# Swapping side chains in a nanobody against emfourin

The target is emfourin, a bacterial protealysin inhibitor: MELTISVVRSGGIAGMRTAWDVHLDDSADDAESWRSLIEDCPWDAAPDVAKPDRFVYRITVNDRTVTVPESAIGPWRALTDRVRDAAERAGGPAR

The starting binder is a nanobody, numbered sequentially along its chain: QVQLVESGGGLVQAGDSLRLSCAASGRTSSTRTMAWFRQAPGKEREFVAAIGGVTEYTYYADSVRGRFTISKDNAKNTVNLRMNSLKSEDTAIYYCAAKRRGEGSDIYTSSGYAYWGQGTQVTVSS

Computed backbone of the complex, before any changes:
Amino acid sequence: MELTISVVRSGGIAGMRTAWDVHLDDSADDAESWRSLIEDCPWDAAPDVAKPDRFVYRITVNDRTVTVPESAIGPWRALTDRVRDAAERAGGPAR
Amino acid sequence: QVQLVESGGGLVQAGDSLRLSCAASGRTSSTRTMAWFRQAPGKEREFVAAIGGVTEYTYYADSVRGRFTISKDNAKNTVNLRMNSLKSEDTAIYYCAAKRRGEGSDIYTSSGYAYWGQGTQVTVSS
Repeated sequence: MELTISVVRSGGIAGMRTAWDVHLDDSADDAESWRSLIEDCPWDAAPDVAKPDRFVYRITVNDRTVTVPESAIGPWRALTDRVRDAAERAGGPAR
Repeated sequence: QVQLVESGGGLVQAGDSLRLSCAASGRTSSTRTMAWFRQAPGKEREFVAAIGGVTEYTYYADSVRGRFTISKDNAKNTVNLRMNSLKSEDTAIYYCAAKRRGEGSDIYTSSGYAYWGQGTQVTVSS
């Protein structure tokens, strides 16, 4: 099963928007590591409140989406950091 | 197959501290989030605390936040619950639970957990 992971950060000064995307197929060496991390996130416990003037994160894995205000990003930080790191390395040297 | 064994329960006085441990054995690579639940007589089993297996993020019931601390020792495959400032309403059987790989993401309800220990009694006298 392929994994498509998108993290979109919106808000802050002037309503900025930044997006990071990762795509993995079944043959990826680290696919299980990604799935373990995704499973560990609290997809069923949506945060109650977004605060004004804060970043909001829209996190999508395949066709499942959650919107998380930055104040509640803690349980999601490992995933969003890994997506950002992987997306930023896509045009650079392989690790 | 994973086995969970709790230890550290006992009889203490209100205001005391106690540390529970949960040792995991067997195919521990197949486990994810681990949690503590508790059940007082005549009450439903309720969530106490959880720690993510990969993220290591900690979750707490409101009734224990600031008093209880969950932690994990990956080298020993143990999860610990340090309970400070114990109250009589903390009296319960405490259960260790673990999610199976591929299970849903429900942290807070007992149906989200595949593996369970036998429980350890904590009794807080006033």

All structures and binding outcomes here are computed predictions, not measurements.

## 1. Threonine 55 to phenylalanine

The model's output for threonine 55 to phenylalanine is impaired binding compared with the starting design. In the binder's CDR2 loop, Thr55 hydrogen-bonds to the target's Asp40 through both backbone and side chain, and rests against Asp40 and Ala78. Phenylalanine has no hydroxyl to offer and needs more room, which may be why the variant has no reliable pose.

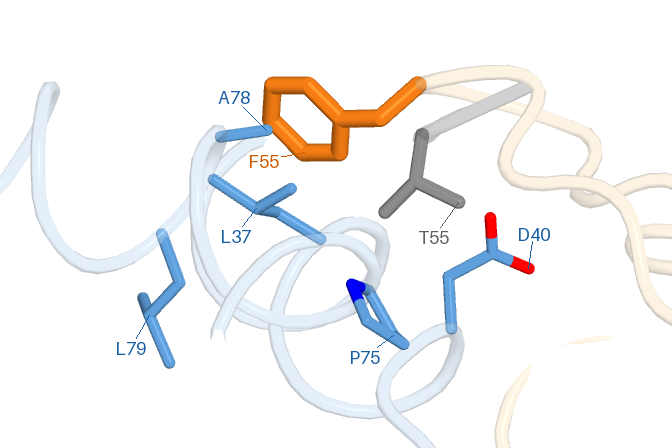
Threonine 55 to phenylalanine, overlaid on the earlier pose, with the old side chain gray, the new one orange, and target residues including Asp40 and Ala78 blue. These views use one predicted model apiece and draw its polar contacts as dashes; the discussion ignores those that don't recur across predictions.

## 2. Tyrosine 57 to phenylalanine

Should the binder carry tyrosine 57 to phenylalanine, its predicted affinity will hold about steady. Either ring at this CDR2 position lies against the target's Gly74 and Pro75. Aromatic rings stack well on proline, and the hydroxyl appears dispensable. Tyr57 stays.

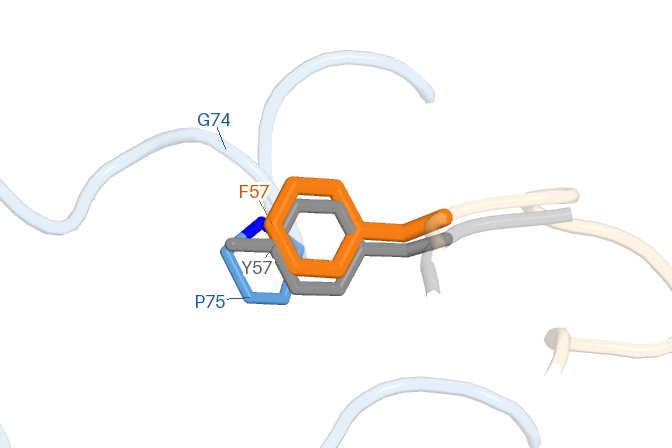
Tyrosine 57 to phenylalanine, beside target Gly74 and Pro75.

## 3. Threonine 55 to leucine

Consider threonine 55 to leucine, which makes predicted binding far worse. The model again cannot place the binder with confidence. Leucine, like phenylalanine, is larger than threonine and cannot hydrogen-bond to the target's Asp40 through its side chain. Together the variants suggest that this spot needs a small polar residue, though they do not separate size from polarity.

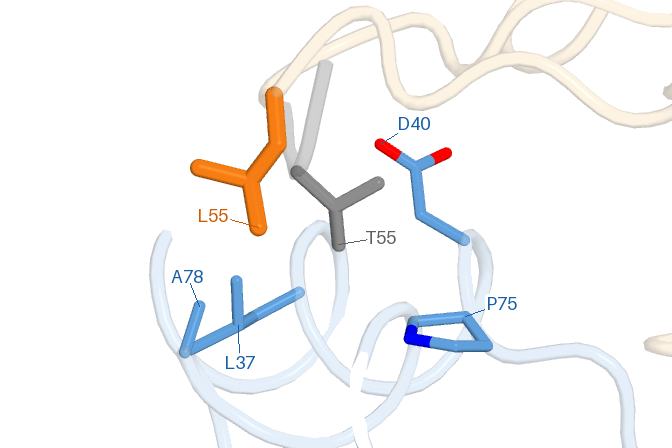
Threonine 55 to leucine, near target Leu37, Asp40 and Ala78.

## 4. Valine 54 to asparagine

For valine 54 to asparagine, the model returns impaired binding. Val54, in CDR2, nestles against Ser36, Leu37 and Asp40 on a target helix, while its backbone hydrogen-bonds to Asp40. The variant yields no trustworthy pose. A polar amide is probably a poor substitute for valine's greasy contact with that helix.

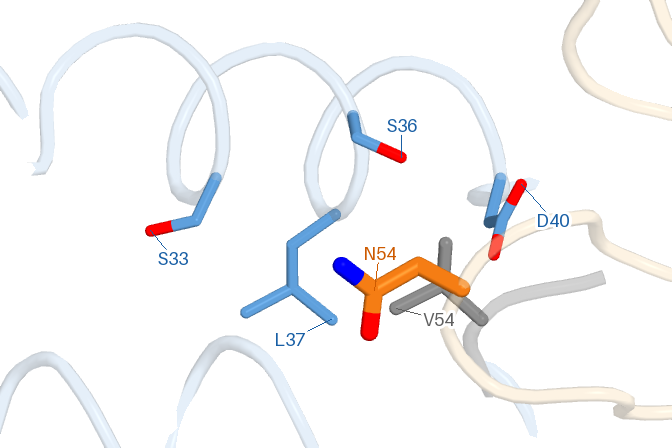
Valine 54 to asparagine, near target Ser36, Leu37 and Asp40.

## 5. Glycine 52 to serine

If the binder carries glycine 52 to serine, its modelled affinity stays roughly level. Both residues only graze the target's Asp40 from CDR2. The binder's Thr33 loses its hydrogen bond to Asp40 and Thr55 stops packing there, without evident cost. Serine seems tolerated but brings no gain, so Gly52 remains.

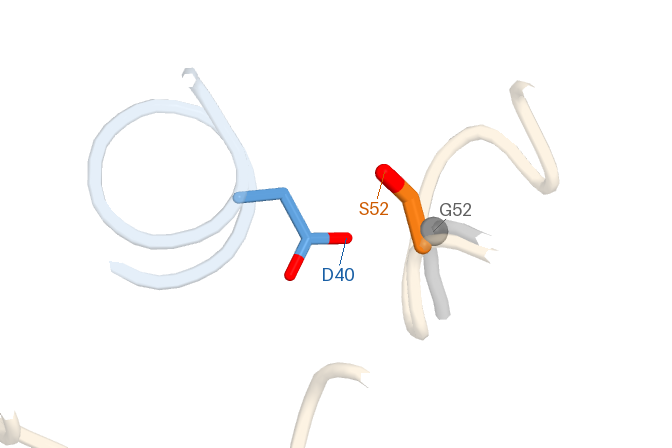
Glycine 52 to serine, beside target Asp40.

## 6. Tyrosine 57 to aspartate

Take tyrosine 57 to aspartate, which is predicted to worsen binding sharply. The swap removes the ring covering the target's Gly74 and Pro75, and no dependable pose emerges. Since phenylalanine serves here, the likely problem is trading a broad nonpolar face for a short, charged group that prefers water.

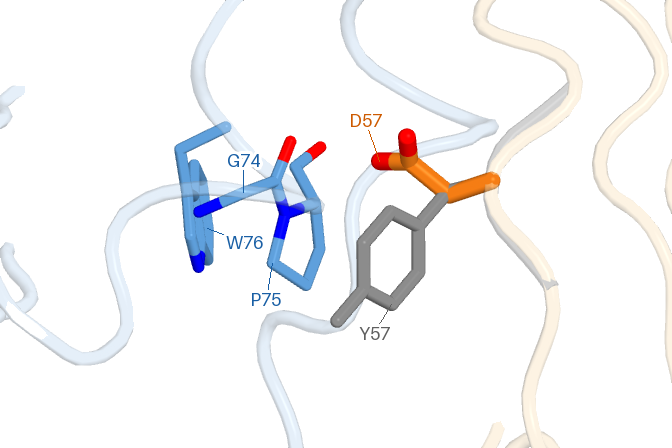
Aspartate replacing tyrosine 57, overlaid on the earlier pose near target Gly74, Pro75 and Trp76.

## 7. Aspartate 106 to leucine

The model's output for aspartate 106 to leucine is improved binding. Asp106, in CDR3, has no stable contact with the target, whereas Leu106 leans on the target's Asp44. Removing a negative charge near another carboxylate plausibly helps, as may the new packing.

Elsewhere, the binder's Tyr59 gains a hydrogen bond to the Asp40 backbone and packs on Pro42, while Val54 stops packing on Asp40. The binder's Ser105 gives up Pro42 and the Asp44 backbone for a hydrogen bond to Arg64. This variant becomes the best design so far.

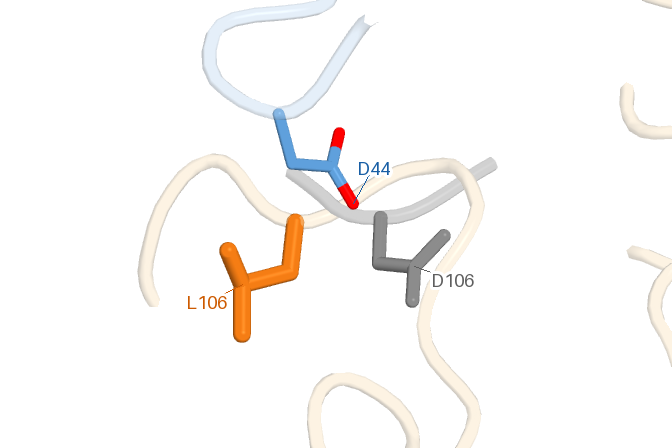
Aspartate 106 to leucine, beside target Asp44.

## 8. Tyrosine 108 to phenylalanine

Should the binder carry tyrosine 108 to phenylalanine, its expected affinity will barely move. Tyr108, in CDR3, packs against the target's Asp44 and Ala45 and bonds to Asp44 through its backbone. Phenylalanine keeps all of this and also touches Pro42. Ring and backbone seem to do the work, and the swap is not kept.

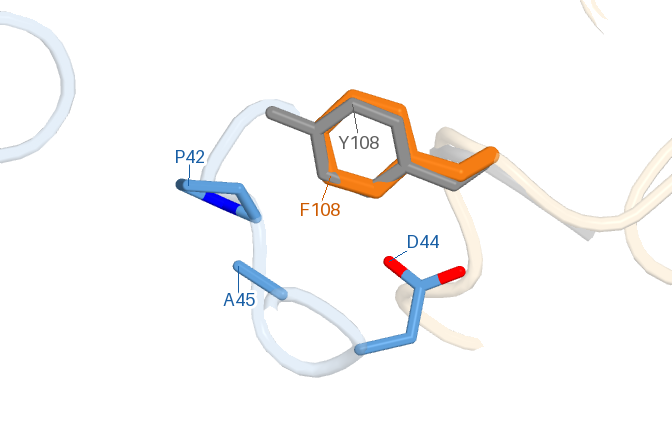
Tyrosine 108 to phenylalanine, with target Pro42, Asp44 and Ala45.

## 9. Glutamate 103 to leucine

Consider glutamate 103 to leucine, which improves predicted binding. Glu103, in CDR3, merely brushes the target's Glu39, a like charge. Leu103 settles against the target's Leu3, Arg35 and Ile38, a patch whose hydrocarbon side chains probably suit it much better.

Nearby, the binder's Arg101 switches its salt bridge from Glu32 to Glu39, and Lys99 bonds to the Glu39 backbone. The backbone of Gly104 takes over the hydrogen bond to the target's Arg64 from Ser105, which also loses contact with Trp43. Leu103 joins Leu106 in the best design so far.

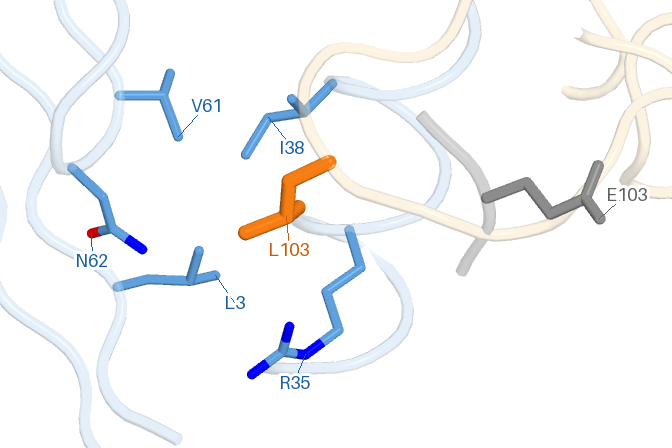
Glutamate 103 to leucine, with the old binder overlaid on the new pose near target Leu3, Arg35 and Ile38.

## 10. Valine 54 to glutamine

For valine 54 to glutamine, the model predicts weaker binding. Gln54 keeps the backbone bond to the target's Asp40 and the contact with Leu37, but loses Ser36. The binder's Arg101 also swings from Glu39 back to Glu32. Both amides tried here do worse than valine, suggesting that the helix prefers a compact nonpolar partner.

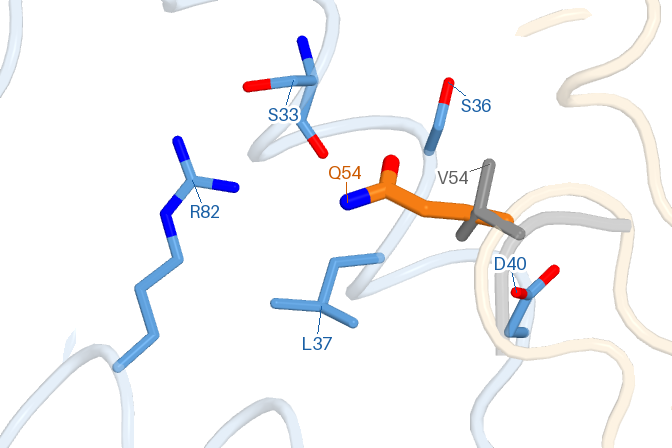
Valine 54 to glutamine, near target Ser36, Leu37 and Asp40.

## 11. Glycine 53 to arginine

With glycine 53 to arginine, the binder's predicted affinity falls steeply. This CDR2 residue still bonds to the target's Asp40 through its backbone, but the arginine side chain finds no partner. In CDR1, Arg32 gains salt bridges to the target's Glu32 and Glu39 and a hydrogen bond to Ser36. Meanwhile, the binder's Arg101 loses Glu39, and Leu103 slips off Leu3 and Arg35. The added bulk may unsettle the loops, even though a positive charge looks attractive on this acidic surface.

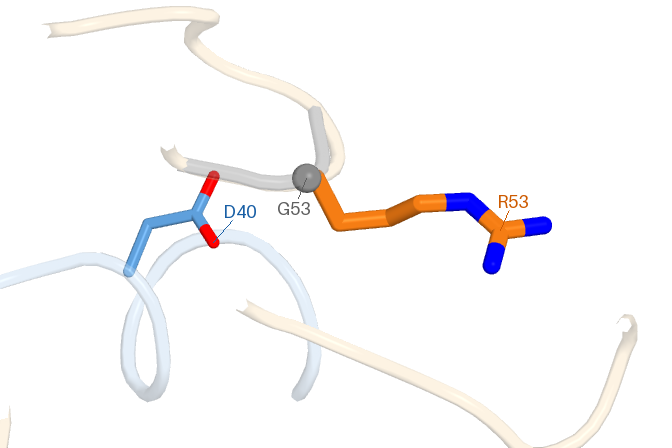
Glycine 53 to arginine, beside target Asp40.

## 12. Glycine 104 to tyrosine

Take glycine 104 to tyrosine, which is expected to improve binding. Gly104 offers only a backbone hydrogen bond to the target's Arg64. Tyr104 lays a ring against Trp43, Val61 and Arg64 and hydrogen-bonds to the backbone of Val61 and Asp63. It seems to fill an unused site, with a nonpolar face for the side chains and a polar tip for the main chain.

The binder's Leu103 also gains a backbone bond to Trp43, Arg101 regains Glu32, and Lys99 now packs on Glu39 instead of bonding to its backbone. The best design so far now includes Tyr104.

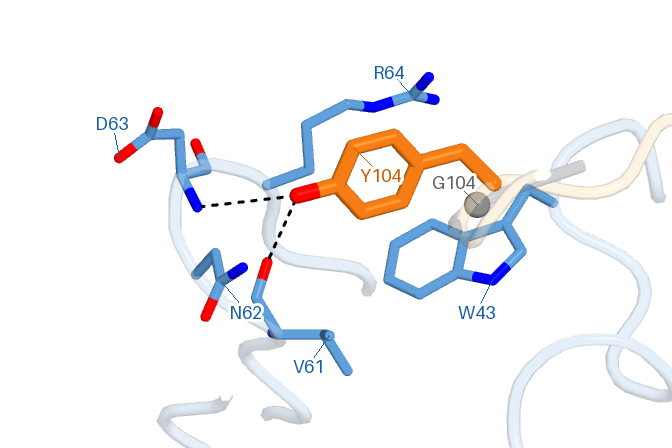
Glycine 104 to tyrosine, among target Trp43, Val61, Asp63 and Arg64.

## 13. Isoleucine 107 to phenylalanine

The model's output for isoleucine 107 to phenylalanine is impaired binding. Ile107, in CDR3, sits on the target's Cys41 and Pro42, with a backbone bond to Asp44. Phenylalanine keeps these and reaches Asp40 too, but the binder's Thr109 loses its hydrogen bonds to Asp44, and Lys99 trades packing on Glu39 for a bond to its backbone. The larger ring may fit awkwardly despite touching more of the target.

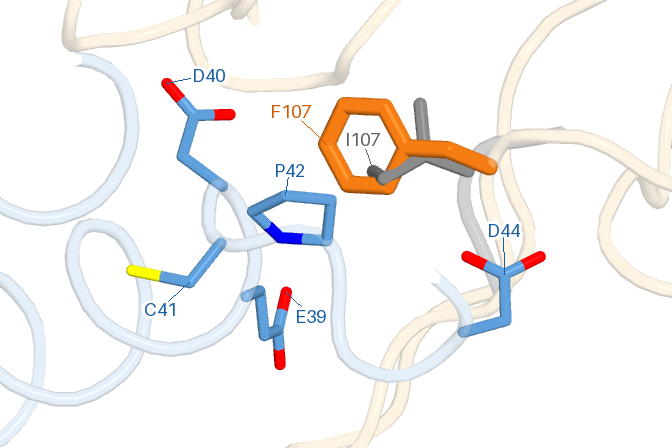
Isoleucine 107 to phenylalanine, near target Asp40, Cys41, Pro42 and Asp44.

## 14. Tyrosine 104 to phenylalanine

Should the binder carry tyrosine 104 to phenylalanine, its predicted affinity will fall. The ring still meets the target's Trp43, Val61 and Arg64, but the bonds to the Val61 and Asp63 backbone vanish. The binder's Ser105 also lets go of Glu39, and Lys99 shifts to that residue's backbone. Only a hydroxyl has been removed, so here, unlike at positions 57 and 108, it appears to matter.

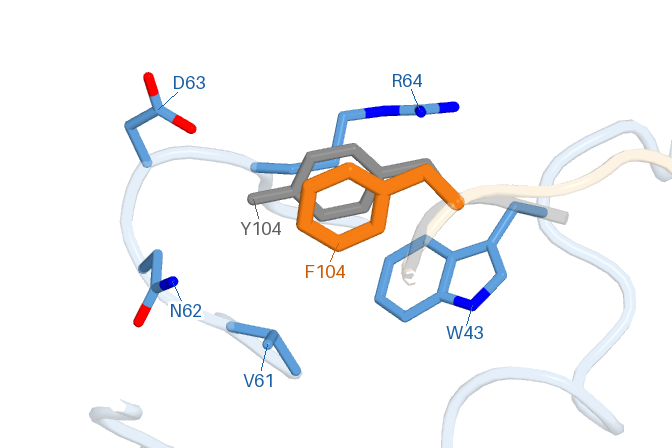
Tyrosine 104 to phenylalanine, among target Trp43, Val61, Asp63 and Arg64.

## 15. Serine 105 to isoleucine

Consider serine 105 to isoleucine, which greatly worsens modelled binding. Ser105, in CDR3, tucks against the target's Glu39, hydrogen-bonds to its backbone, and pairs main chain to main chain with Trp43. Isoleucine loses all this and instead packs on Trp43 and Arg64. The binder's Leu103 loses its own bond to Trp43, although Lys99 gains one to the Glu39 backbone. A small hydroxyl residue probably lets the loop lie close enough for backbone pairing.

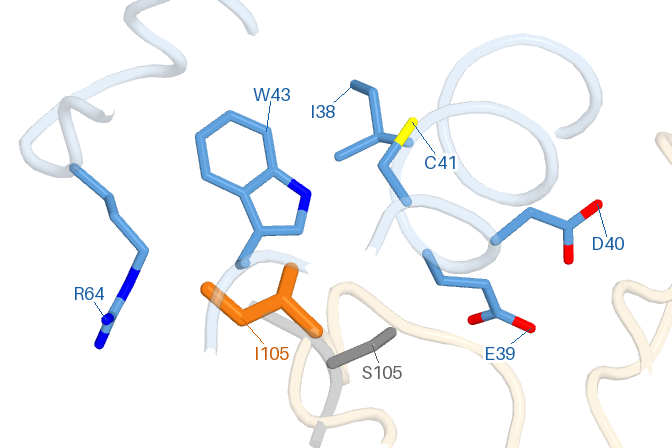
Serine 105 to isoleucine, near target Glu39, Trp43 and Arg64.

## 16. Serine 111 to aspartate

For serine 111 to aspartate, the model returns essentially unaltered binding. Neither residue at this CDR3 position holds a lasting contact with the target. The binder's Thr109 loses its hydrogen bonds to Asp44, so their loss alone may not explain the result for Phe107. Ser111 stays.

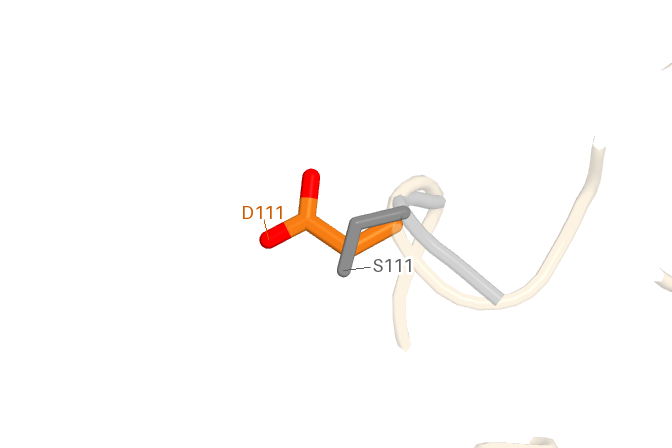
Serine 111 to aspartate, with no target residue close enough to draw.

## 17. Tyrosine 59 to arginine

If the binder carries tyrosine 59 to arginine, its expected affinity drops. Tyr59, in CDR2, hydrogen-bonds to the backbone of the target's Asp40 and rests on Pro42 and Pro75. Arginine preserves the hydrogen bond but loses the prolines, which points to the ring's packing as the missing ingredient.

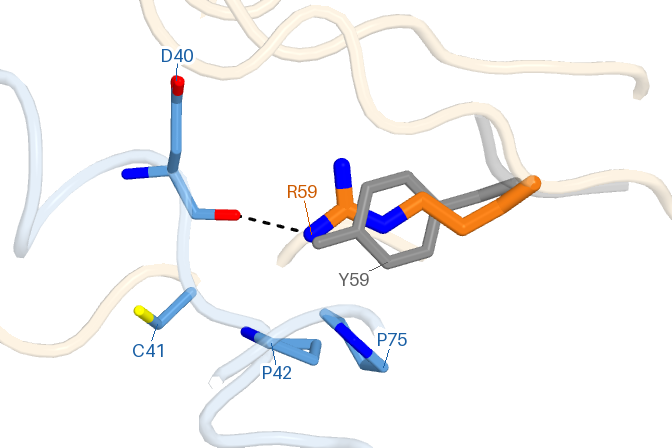
Tyrosine 59 to arginine, near target Asp40, Pro42 and Pro75.

## 18. Lysine 99 to proline

Take lysine 99 to proline, which leaves predicted binding about where it is. Lys99, near the start of CDR3, lies against the target's Glu39, while proline makes no persistent contact. The lysine's shifting contacts in earlier variants therefore probably count for little. The swap is not carried forward.

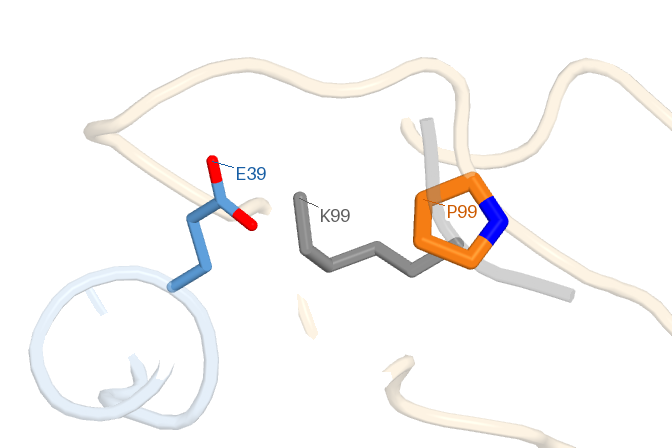
Lysine 99 to proline, near target Glu39.

## 19. Leucine 103 to methionine

The model's output for leucine 103 to methionine is impaired binding. Leu103 now packs on the target's Leu3 and Ile38. Methionine keeps Leu3 and the backbone bond to Trp43 but exchanges Ile38 for Val61, and the binder's Lys99 leaves Glu39. With glutamate also doing worse, the patch seems to favor leucine's branched, nonpolar shape over a longer, flexible chain.

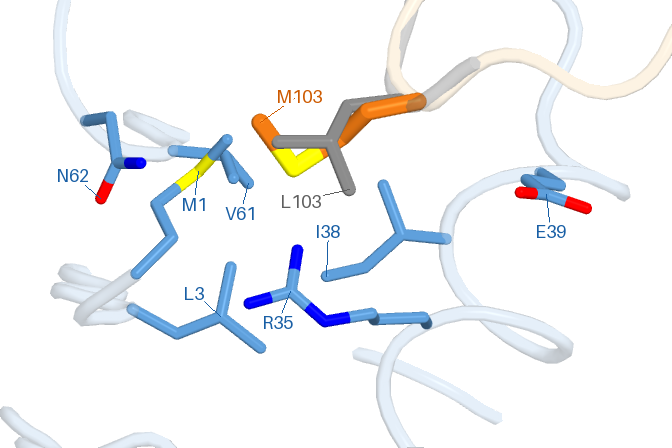
Leucine 103 to methionine, near target Leu3, Ile38 and Val61.

## What emfourin wants from a binder

The best design overall carries aspartate 106 to leucine, glutamate 103 to leucine and glycine 104 to tyrosine. It is predicted to bind far better than the starting nanobody, with a confidently modelled interface.

Its sequence is: QVQLVESGGGLVQAGDSLRLSCAASGRTSSTRTMAWFRQAPGKEREFVAAIGGVTEYTYYADSVRGRFTISKDNAKNTVNLRMNSLKSEDTAIYYCAAKRRGLYSLIYTSSGYAYWGQGTQVTVSS

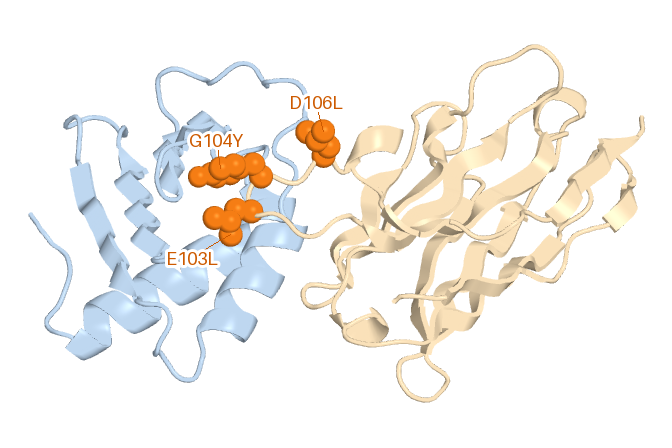
The final complex, with the target pale blue, the binder pale orange, and side chains that differ from the start as orange spheres.

The predictions favor a binder that grips the target from Glu39 to Asp44 with hydrogen bonds, many involving backbone, and covers the nonpolar patches alongside. In CDR2, that means glycine at 53, compact nonpolar valine at 54 against Leu37, and small polar threonine at 55 bonding to Asp40. Aromatic rings at binder positions 57 and 59 suit the target's prolines.

In CDR3, the predictions favor leucine at 103 against the target's Leu3 and Ile38, and tyrosine at 104, hydroxyl included, for the site around Trp43, Val61 and Asp63. Position 105 does best small and polar, 106 as leucine beside the target's Asp44, and 107 as isoleucine on Cys41 and Pro42. Either ring serves at 108, while Arg101, never swapped, pairs with the target's Glu32 and Glu39. Binder positions 52, 99 and 111 tolerate the swaps tried.

The predictions argue against acidic residues at 103 and 106, added bulk at 53, 55, 105 and 107, amides at 54, and charges in place of the rings at 57 and 59. Acidic as this surface is, neither added arginine helps, and fit appears to matter more than extra positive charge.